# Reading an antibody interface with a DUF2513 protein

The target was a DUF2513 domain-containing protein from Alphaproteobacteria: MKRDDDLIRCLLLKMEESEYSDYVCSLTIGSEPEEEREYFHLQLLSDAGYVLETGHHSGVFRLTNQGYDYLNTIRDGEIWNKTKVAAKGVGGGTFEIIKDIATAYIKAELKLRLGLDL

The starting binder was an antibody Fv, with a heavy and a light variable domain: VH: QVQLVQSGAEVKKPGASVKVSCKASGYTFTNYFMHWVRQAPGQGLEWMGYIYSKRGRIKYNEKFKGKATMTSDTSASTAYMELSSLRSDDTAVYYCARSLNAHSAMDYWGQGTTVTVSS VL: DIVMTQSPSTLSASVGDRVTITCKASQSIAILLAWYQQKPGKAPKLLISDAYYLRSGVPSRFSGSGSGTEFTLTISSLQPDDFATYFCQQHLRETQTFGQGTKLEIK

A model of the two together, with the target as the first chain:
Amino acid sequence: MKRDDDLIRCLLLKMEESEYSDYVCSLTIGSEPEEEREYFHLQLLSDAGYVLETGHHSGVFRLTNQGYDYLNTIRDGEIWNKTKVAAKGVGGGTFEIIKDIATAYIKAELKLRLGLDL
Amino acid sequence: QVQLVQSGAEVKKPGASVKVSCKASGYTFTNYFMHWVRQAPGQGLEWMGYIYSKRGRIKYNEKFKGKATMTSDTSASTAYMELSSLRSDDTAVYYCARSLNAHSAMDYWGQGTTVTVSS
Amino acid sequence: DIVMTQSPSTLSASVGDRVTITCKASQSIAILLAWYQQKPGKAPKLLISDAYYLRSGVPSRFSGSGSGTEFTLTISSLQPDDFATYFCQQHLRETQTFGQGTKLEIK
């Protein structure tokens, strides 16, 4: 199963939009293939420290501060689209490479619009 | 096989109450969110709220606070929605629908329950 | 609340036609948009989630695209079974909202 970085971004957005600190994705009787795909991506986020599964294979996740910081670099739709194109040009990217590319675009936008030289 | 089976059609007078049921089968009831969605005759879909029984979470669309009351019986894998103080503009089809979480599309729907409010 | 606006409200088409229905969100929802099909007297059926993710058992002539605030549902070659009403829905927020619907009629 391939990592879908659009789904990764959307999972972080969903967790931020929640009124609760937990996000539910339990694999159980009646689960659909789409839910298994989502659970796999939540596990990838957990491996990176961007979410935390509360207990072994519990299907209950919370967003970590590192996950918030990653989301902040890729939240903007225009930044995200540019970042995806750039990451594809170098043969895809780790979360760290994606974050670095997105950060570079953010710094360029701040310089252009606000005159900030970060 | 995931299935949601709703109670039958209801005809009520203004001022009465009605309680619609939605019995779930083929999955672990408490692991999913149950939504209620209404559709007035010839109109679109309107989200009324959800119940998440595992944590006792209920969220109402503000429009239906005080009108709708959502409950569940986890031992019977059944969700309920009660409408109080019925008016003629409460005439609609009421659907239950499940989702994985509060931020997921609704993948399975009940057949709908027609509630008719007439004098 | 995030307002979802569909166009057109009614679409007349013939079997074999390629049809496109659009949905606009009042603010960015990333790709968190679903499409439903509803036939008269029946419950809605989920076709697509995450803007482009075709649900199991849905014919491949259905496809979705878009991100941010603009989204499309496309039927590449219209079949008799496809005459129905179509709804979009955002699933970013817990307060779910639907488009007003697009009725696809036989010409």
């Amino acid at each position: 199963m391939k990592r879908d970085d659009d789904l990764i971004r959307c999972l972080l957005l969903k967790m931020e939009e929640s009124e609760y600190s937990d996000y539910v994705c339990s694999l159980t009787i009646g689960s659909e293939p789409e839910e298994e795909r989502e659970y796999f991506h939540l596990q990838l986020l957990s491996d990176a420290g961007y979410v935390l599964e509360t207990g072994h294979h519990s299907g209950v996740f919370r967003l970590t501060n590192q996950g918030y910081d990653y989301l902040n670099t890729i939240r903007d739709g225009e930044i995200w689209n540019k970042t995806k194109v750039a990451a594809k040009g170098v043969g895809g990217g780790t979360f760290e490479i994606i974050k670095d590319i997105a950060t570079a675009y953010i710094k360029a936008e701040l310089k252009l619009r606000l005159g900030l030289d970060l | 096989q995931v299935q949601l089976v709703q109670s039958g059609a209801e005809v009520k007078k203004p001022g009465a109450s009605v309680k619609v049921s939605c019995k779930a089968s083929g999955y672990t009831f408490t692991n999913y969110f149950m939504h209620w969605v209404r559709q007035a005759p010839g109109q679109g879909l309107e989200w009324m709220g959800y119940i998440y029984s595992k944590r006792g979470r209920i969220k109402y669309n503000e429009k239906f606070k005080g009108k709708a009351t959502m409950t569940s019986d986890t031992s019977a894998s059944t969700a309920y929605m009660e409408l109080s103080s019925l008016r003629s503009d409460d005439t609609a089809v009421y659907y239950c629908a499940r989702s994985l979480n509060a931020h997921s599309a609704m993948d399975y729907w009940g057949q709908g329950t027609t509630v008719t409010v007439s004098s | 609340d995030i307002v979802m606006t569909q166009s057109p409200s009614t679409l007349s088409a013939s079997v074999g036609d390629r049809v496109t229905i659009t949905c606009k969100a009042s603010q960015s929802i990333a790709i968190l948009l679903a499409w439903y099909q509803q036939k008269p007297g029946k419950a809605p059926k989920l076709l697509i989630s995450d803007a482009y993710y075709l649900r199991s058992g849905v014919p491949s002539r259905f496809s979705g695209s878009g991100s941010g605030t603009e989204f499309t549902l496309t039927i590449s070659s219209l079949q008799p079974d496809d005459f129905a009403t179509y709804f979009c829905q955002q699933h970013l927020r817990e307060t779910q909202t639907f488009g007003q619907g697009t009725k696809l009629e036989i010409k």

Picture the site as two helical stretches and the loop between them. One stretch ran from Asp6 to Glu17, with Asp4 just ahead of it. The loop ran from Ser18 through Val24 to Glu32, and the other stretch carried Glu34, Glu35, Arg37 and Glu38. I'll label antibody residues heavy or light, so any residue without that label belongs to the target. Numbering is sequential along each chain and follows no antibody scheme.

Nothing here was measured: both the structures and the binding outcomes were computational estimates. Each round put one or two mutations into the best design so far, which I'll call the template.

## Light CDR2 and heavy CDR1

Round 1 was light Arg55Pro, and it gave a far poorer predicted binder. The arginine had rested against Glu34 and formed a salt bridge with it. The proline variant could not be placed reliably on the target, so there were no new contacts to read. Proline removes the positive charge and also constrains the backbone, and either could have mattered.

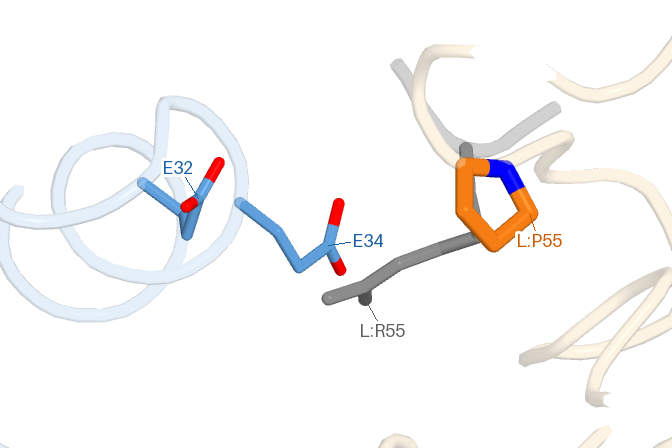
Light Arg55Pro is shown beside target Glu32 and Glu34, with the old side chain gray, the new one orange and target residues blue. In every panel, a dashed line is a polar contact in that particular model; the text goes by what most predictions agree on, which may be fewer bonds.

In round 2, heavy Gly26Ser left predicted affinity about where it was. The glycine had only grazed Ile29 and Gly30, and the serine found no lasting partner, as one might expect at the rim of an interface. The starting design remained the template.

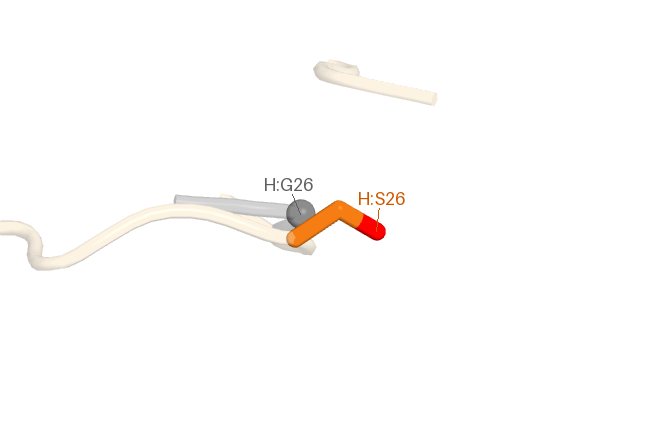
Heavy Gly26Ser is shown with no target residue near enough to draw.

Round 3 paired heavy Tyr32Phe + light Leu92Val and was predicted to weaken binding. The tyrosine had hydrogen-bonded to Ser31 and Glu35 and leaned on that glutamate. Phenylalanine, lacking the hydroxyl, merely skimmed the loop from Thr28 to Ser31. The leucine had lain against Leu13 and Glu17, whereas valine hardly reached Glu17, although light Arg93 gained packing there. Either mutation could have been costly, and neither was kept.

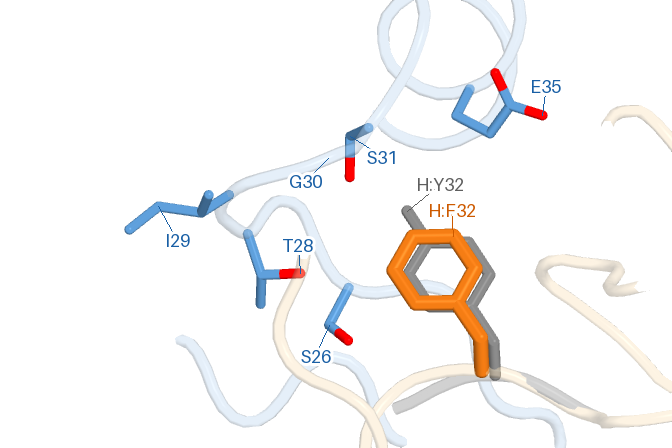
Heavy Tyr32Phe is shown with target Ser26, Thr28 through Ser31, and Glu35.

## Light CDR3 and the neighbouring loops

Light Arg93Lys, in round 4, produced a better predicted binder. The arginine had already made a salt bridge with Glu17; lysine preserved it and also settled against the glutamate. Since the charge was the same, the likely difference was shape, with the slimmer lysine fitting more closely. This variant became the template.

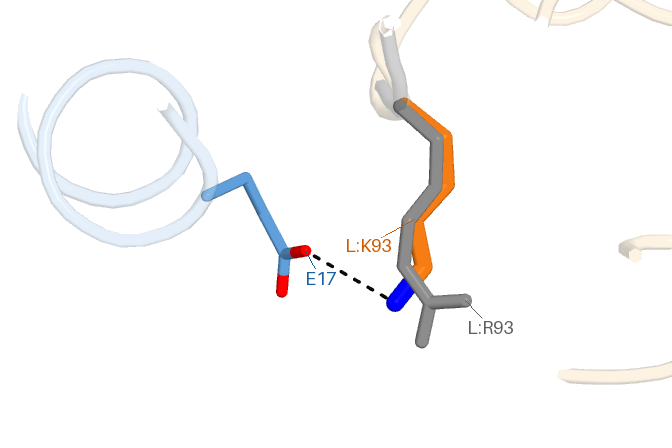
Light Arg93Lys is shown next to target Glu17.

Round 5 took light Leu92Val alone, and predicted affinity was lower. Once more the packing against Leu13 and Glu17 dwindled to a faint touch on Glu17, and heavy Asn101 also lost its packing against Val24. Valine is hydrophobic too, but it is a carbon shorter and apparently lacked the reach. It was dropped. This mutation could have accounted for round 3, which left the cost of heavy Tyr32Phe unsettled.

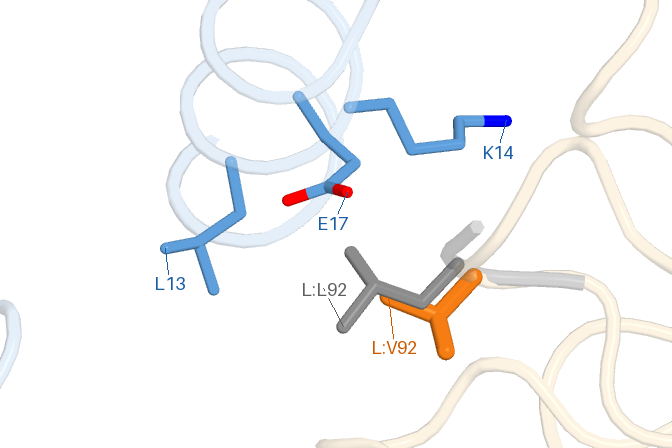
Light Leu92Val is shown facing target Leu13, Lys14 and Glu17.

With light Glu94Gln in round 6, predicted binding was essentially unchanged. The glutamate had hydrogen-bonded to Ser18 and the backbone of Glu19, while lying against Glu19 and close to its negative charge. Glutamine removed that repulsion but kept only glancing contacts, and heavy Phe33 picked up packing against Val24. The gains and losses may have cancelled, and the template stood.

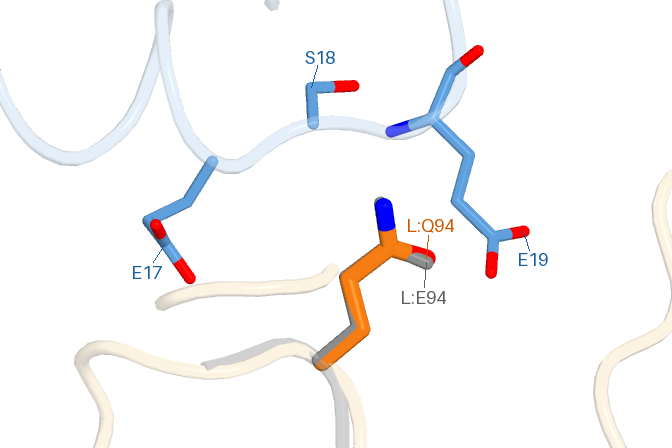
Light Glu94Gln is shown alongside target Glu17, Ser18 and Glu19.

Round 7, heavy Leu100Val + light Asp50Gly, was predicted to weaken binding greatly. The leucine, in heavy CDR3, had spanned Cys25 and Glu35, and valine held only Glu35. The aspartate, in light CDR2, had formed a salt bridge with Arg37, and glycine offered nothing in its place. New contacts from light Tyr53 to Asp4 and light Arg55 to Glu32 evidently did not compensate. The pair was discarded, with each mutation's share of the damage unknown.

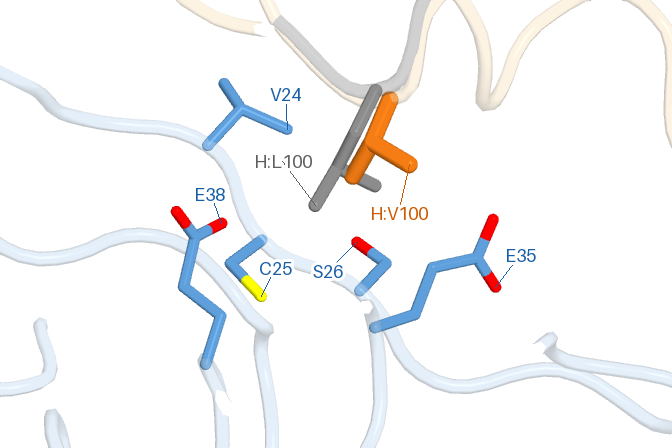
Heavy Leu100Val is shown among target Val24, Cys25, Ser26, Glu35 and Glu38.

Light Leu92Gln followed in round 8 and made a much poorer predicted binder. Where leucine had fitted against Leu13 and Glu17, glutamine just brushed Lys14 and Glu17. Glutamine has length but is polar, while valine is nonpolar but short. Together they suggested that this position needed both reach and a hydrophobic surface, and the leucine stayed.

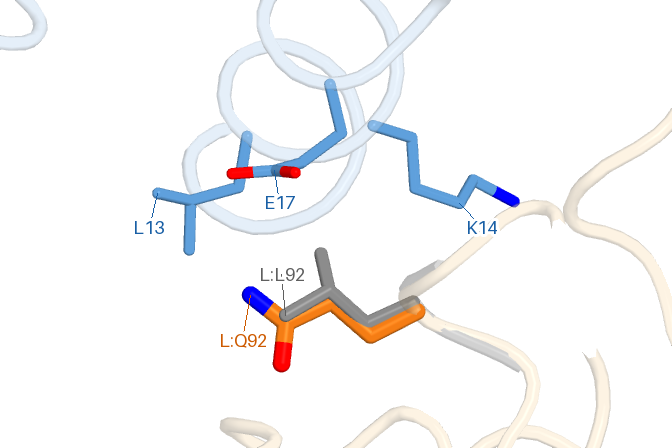
Light Leu92Gln is shown with target Leu13, Lys14 and Glu17.

## The CDR2 loops and the rim

In round 9, heavy Arg57Tyr + light Arg55Lys made no clear difference to predicted affinity. On the heavy side, tyrosine kept the contact with Tyr20 and replaced a salt bridge to Asp22 with a hydrogen bond and packing. On the light side, lysine gave up packing against Glu34 but formed salt bridges with both Glu32 and Glu34. Elsewhere, heavy Phe33 and heavy His103 gained contacts while light Ile31 and light Ser56 lost some. It looked like an even trade, and neither mutation was adopted.

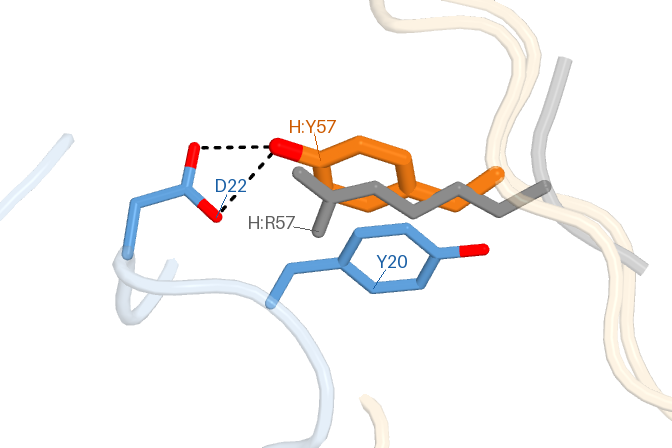
Heavy Arg57Tyr is shown beside target Tyr20 and Asp22.

Round 10 brought heavy Gly26Asn, which was predicted to bind about as well as the template. Glycine had made only a passing contact with Gly30, and asparagine engaged nothing consistently, though heavy Phe33 again met Val24. As with serine, a small polar side chain seemed to have little to do here, so glycine remained.

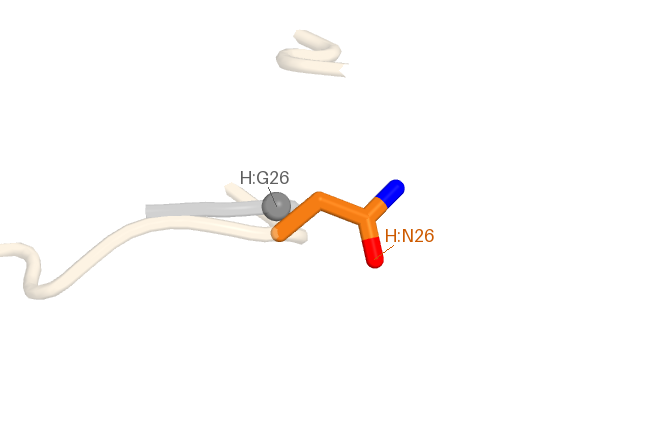
Heavy Gly26Asn is shown without target residues, none being close enough to include.

Predicted affinity held level in round 11, with light Tyr52Trp. The tyrosine's hydrogen bond to Asp4 gave way to tryptophan lying against Asp6. Next door, light Tyr53 took up a hydrogen bond to Asp4 and lost its packing against Glu34. That handover might explain why so little changed. The template was retained.

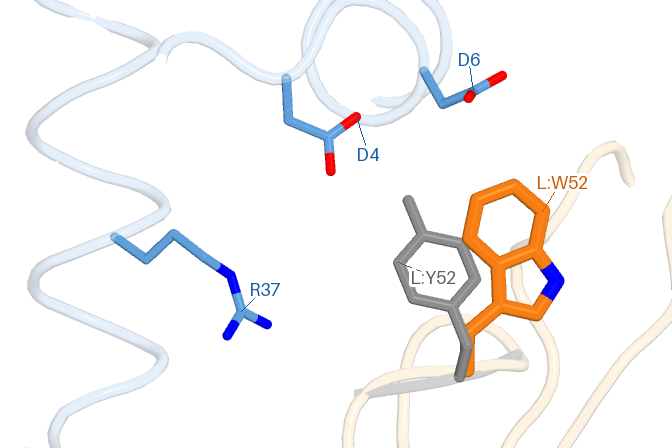
Light Tyr52Trp is shown with target Asp4, Asp6 and Arg37.

Round 12 combined heavy Tyr50Phe + light Tyr52Lys and was predicted to strengthen binding. Lysine turned the hydrogen bond with Asp4 into a salt bridge, a natural match for an acidic partner. Heavy position 50 had no stable contact with the target before or after. New packing appeared between heavy Phe33 and Val24, heavy His103 and Tyr23, and light Asp50 and Leu7. Meanwhile, the salt bridges from heavy Arg57 to Asp22 and light Asp50 to Arg37 disappeared, as did the packing of light Tyr53 against Glu34.

The new charge pair was the most direct explanation, but the phenylalanine could have acted indirectly, and neither mutation was tried alone. Both went into the template.

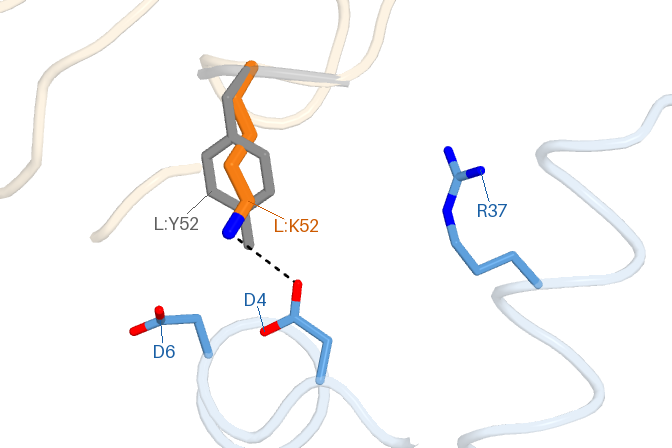
Light Tyr52Lys is shown near target Asp4, Asp6 and Arg37.

Heavy Arg57Phe + light Leu32Phe, in round 13, gave a poorer predicted binder. The local contacts did not explain it: heavy position 57 still lay against Tyr20, and light position 32, in CDR1, against Cys10 and Lys14. Farther off, heavy Tyr32 left Glu35 for Thr28, heavy Asn31 lost its packing against Ser26, and light Asp50 came near the like charge of Glu38, although light Ser49 gained a hydrogen bond to Glu34. Perhaps one of the rings shifted the overall fit. The pair was set aside.

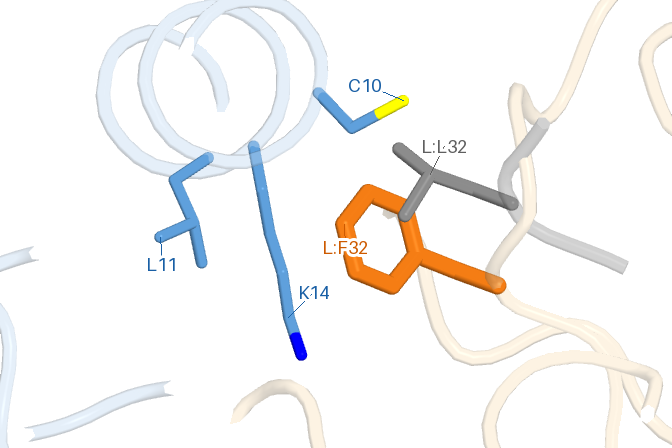
Light Leu32Phe is shown against target Cys10, Leu11 and Lys14.

Round 14 was light Asp50Phe, and predicted affinity was far lower. The aspartate had sat against Leu7, but the variant yielded no dependable model of the complex. A bulky ring may have been hard to accommodate near the charged Lys14, Arg37 and Glu38, though that was only conjecture. The template kept its aspartate.

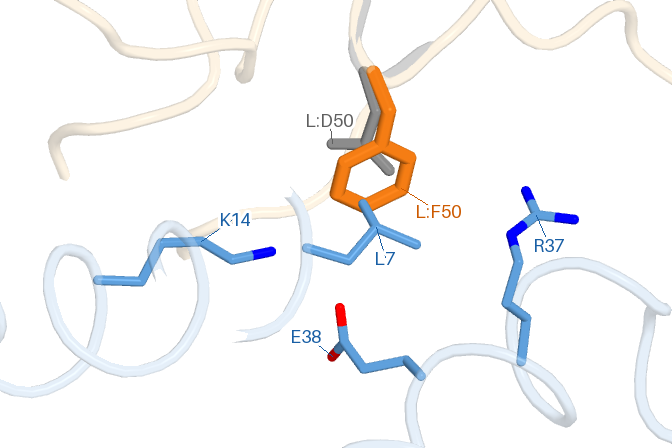
Light Asp50Phe is shown laid onto the template's pose, with target Leu7, Lys14, Arg37 and Glu38.

## The heavy chain around target Glu35

In round 15, heavy Tyr32Asn was predicted to weaken binding sharply. The tyrosine had both hydrogen-bonded to Glu35 and rested against it, while the much shorter asparagine made no sustained contact. Heavy Arg98 also lost its salt bridge to Glu35, and heavy Asn31 and heavy Phe33 lost their packing against Ser26 and Val24. The tyrosine thus appeared to support its neighbours as well, and it stayed.

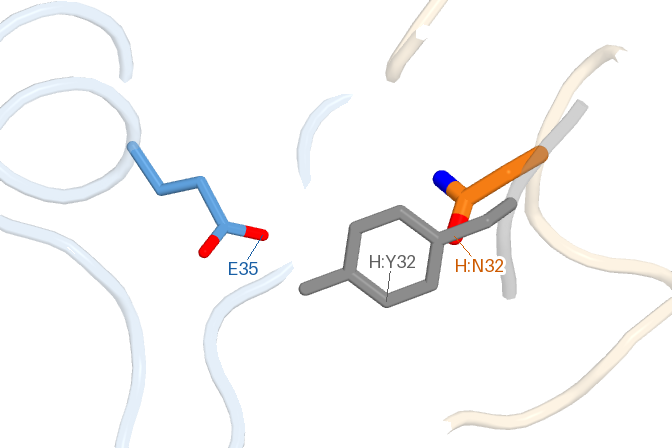
Heavy Tyr32Asn is shown with target Glu35.

Heavy Tyr32Arg, in round 16, was a comparable predicted binder to the template. Arginine replaced the tyrosine's contacts with a salt bridge to Glu35 and a hydrogen bond to the backbone of Ser26. Packing was lost between heavy Asn31 and Ser26, and between light Arg55 and Glu32. The template did not change, but the comparison with asparagine suggested that reaching Glu35 with a hydrogen-bond donor mattered more than having a ring.

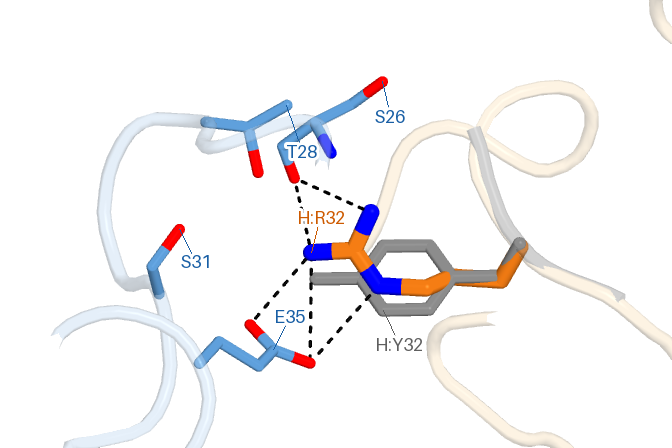
Heavy Tyr32Arg is shown among target Ser26, Thr28, Ser31 and Glu35.

Round 17 introduced heavy Asp107Asn, and predicted affinity was higher. This CDR3 aspartate had held a negative charge close to Glu35. Asparagine, nearly the same size but neutral and able to donate hydrogen bonds, bonded to both Glu34 and Glu35. Heavy Val2 and heavy Thr28 gained packing against the target's Gly30 and Thr28, and heavy Asn31 bonded to the backbone of Ser26, while light Arg55 lost its packing against Glu32. Turning a repulsion into an attraction probably drove the gain, and the mutation was carried forward.

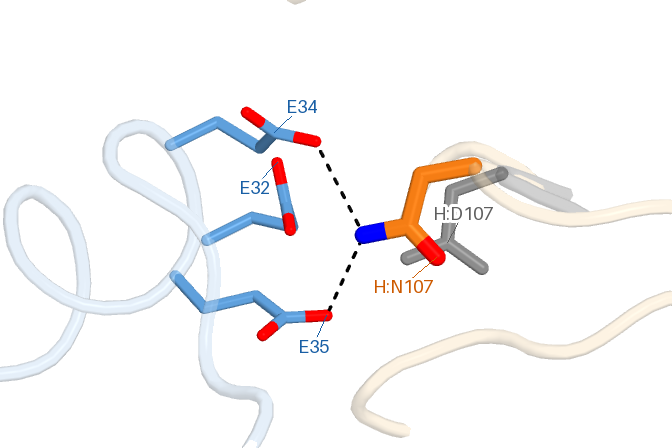
Heavy Asp107Asn is shown beside target Glu32, Glu34 and Glu35.

## The interface as a whole

The best design overall carried heavy Tyr50Phe + heavy Asp107Asn + light Tyr52Lys + light Arg93Lys. It was a far better predicted binder than the start, and its interface was modelled with confidence.

Its sequence was: VH: QVQLVQSGAEVKKPGASVKVSCKASGYTFTNYFMHWVRQAPGQGLEWMGFIYSKRGRIKYNEKFKGKATMTSDTSASTAYMELSSLRSDDTAVYYCARSLNAHSAMNYWGQGTTVTVSS VL: DIVMTQSPSTLSASVGDRVTITCKASQSIAILLAWYQQKPGKAPKLLISDAKYLRSGVPSRFSGSGSGTEFTLTISSLQPDDFATYFCQQHLKETQTFGQGTKLEIK

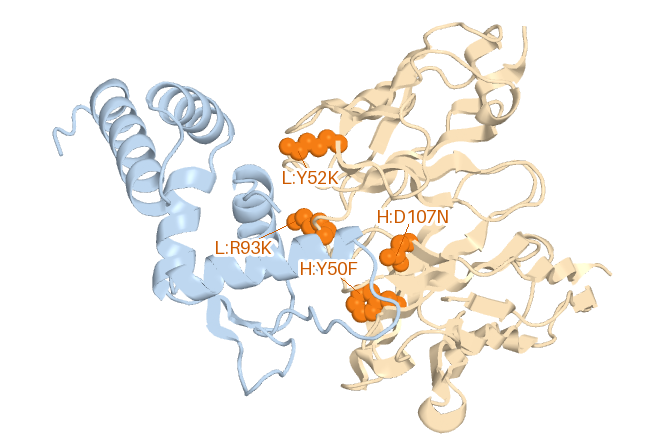
The whole final complex is shown with the target pale blue, the binder pale orange and the side chains that differ from the start as orange spheres.

So what did this target want? The predictions favored positive charges and hydrogen-bond donors opposite its acidic residues: light Lys93 at Glu17, heavy Asn107 at Glu34 and Glu35, and light Lys52 at Asp4, although that lysine was only tested together with heavy Phe50. Light position 55 suited arginine facing Glu32 and Glu34, with lysine tolerated as part of a pair. Heavy position 32 called for a donor long enough to reach Glu35, either tyrosine or arginine.

They also favored leucine at light 92, against Leu13 and Glu17, and probably at heavy 100, against Cys25 and Glu35. Light position 50 fared best as aspartate, so removing negative charge was no universal recipe, as the level result at light 94 also showed. Heavy Arg98, heavy Asn101 and heavy His103 were closely engaged in the model, though no round tested them.

What the predictions argued against was proline at light 55, a short or polar side chain at light 92, a short one at heavy 32, a bulky ring at light 50, and a negative charge at heavy 107, right beside Glu35.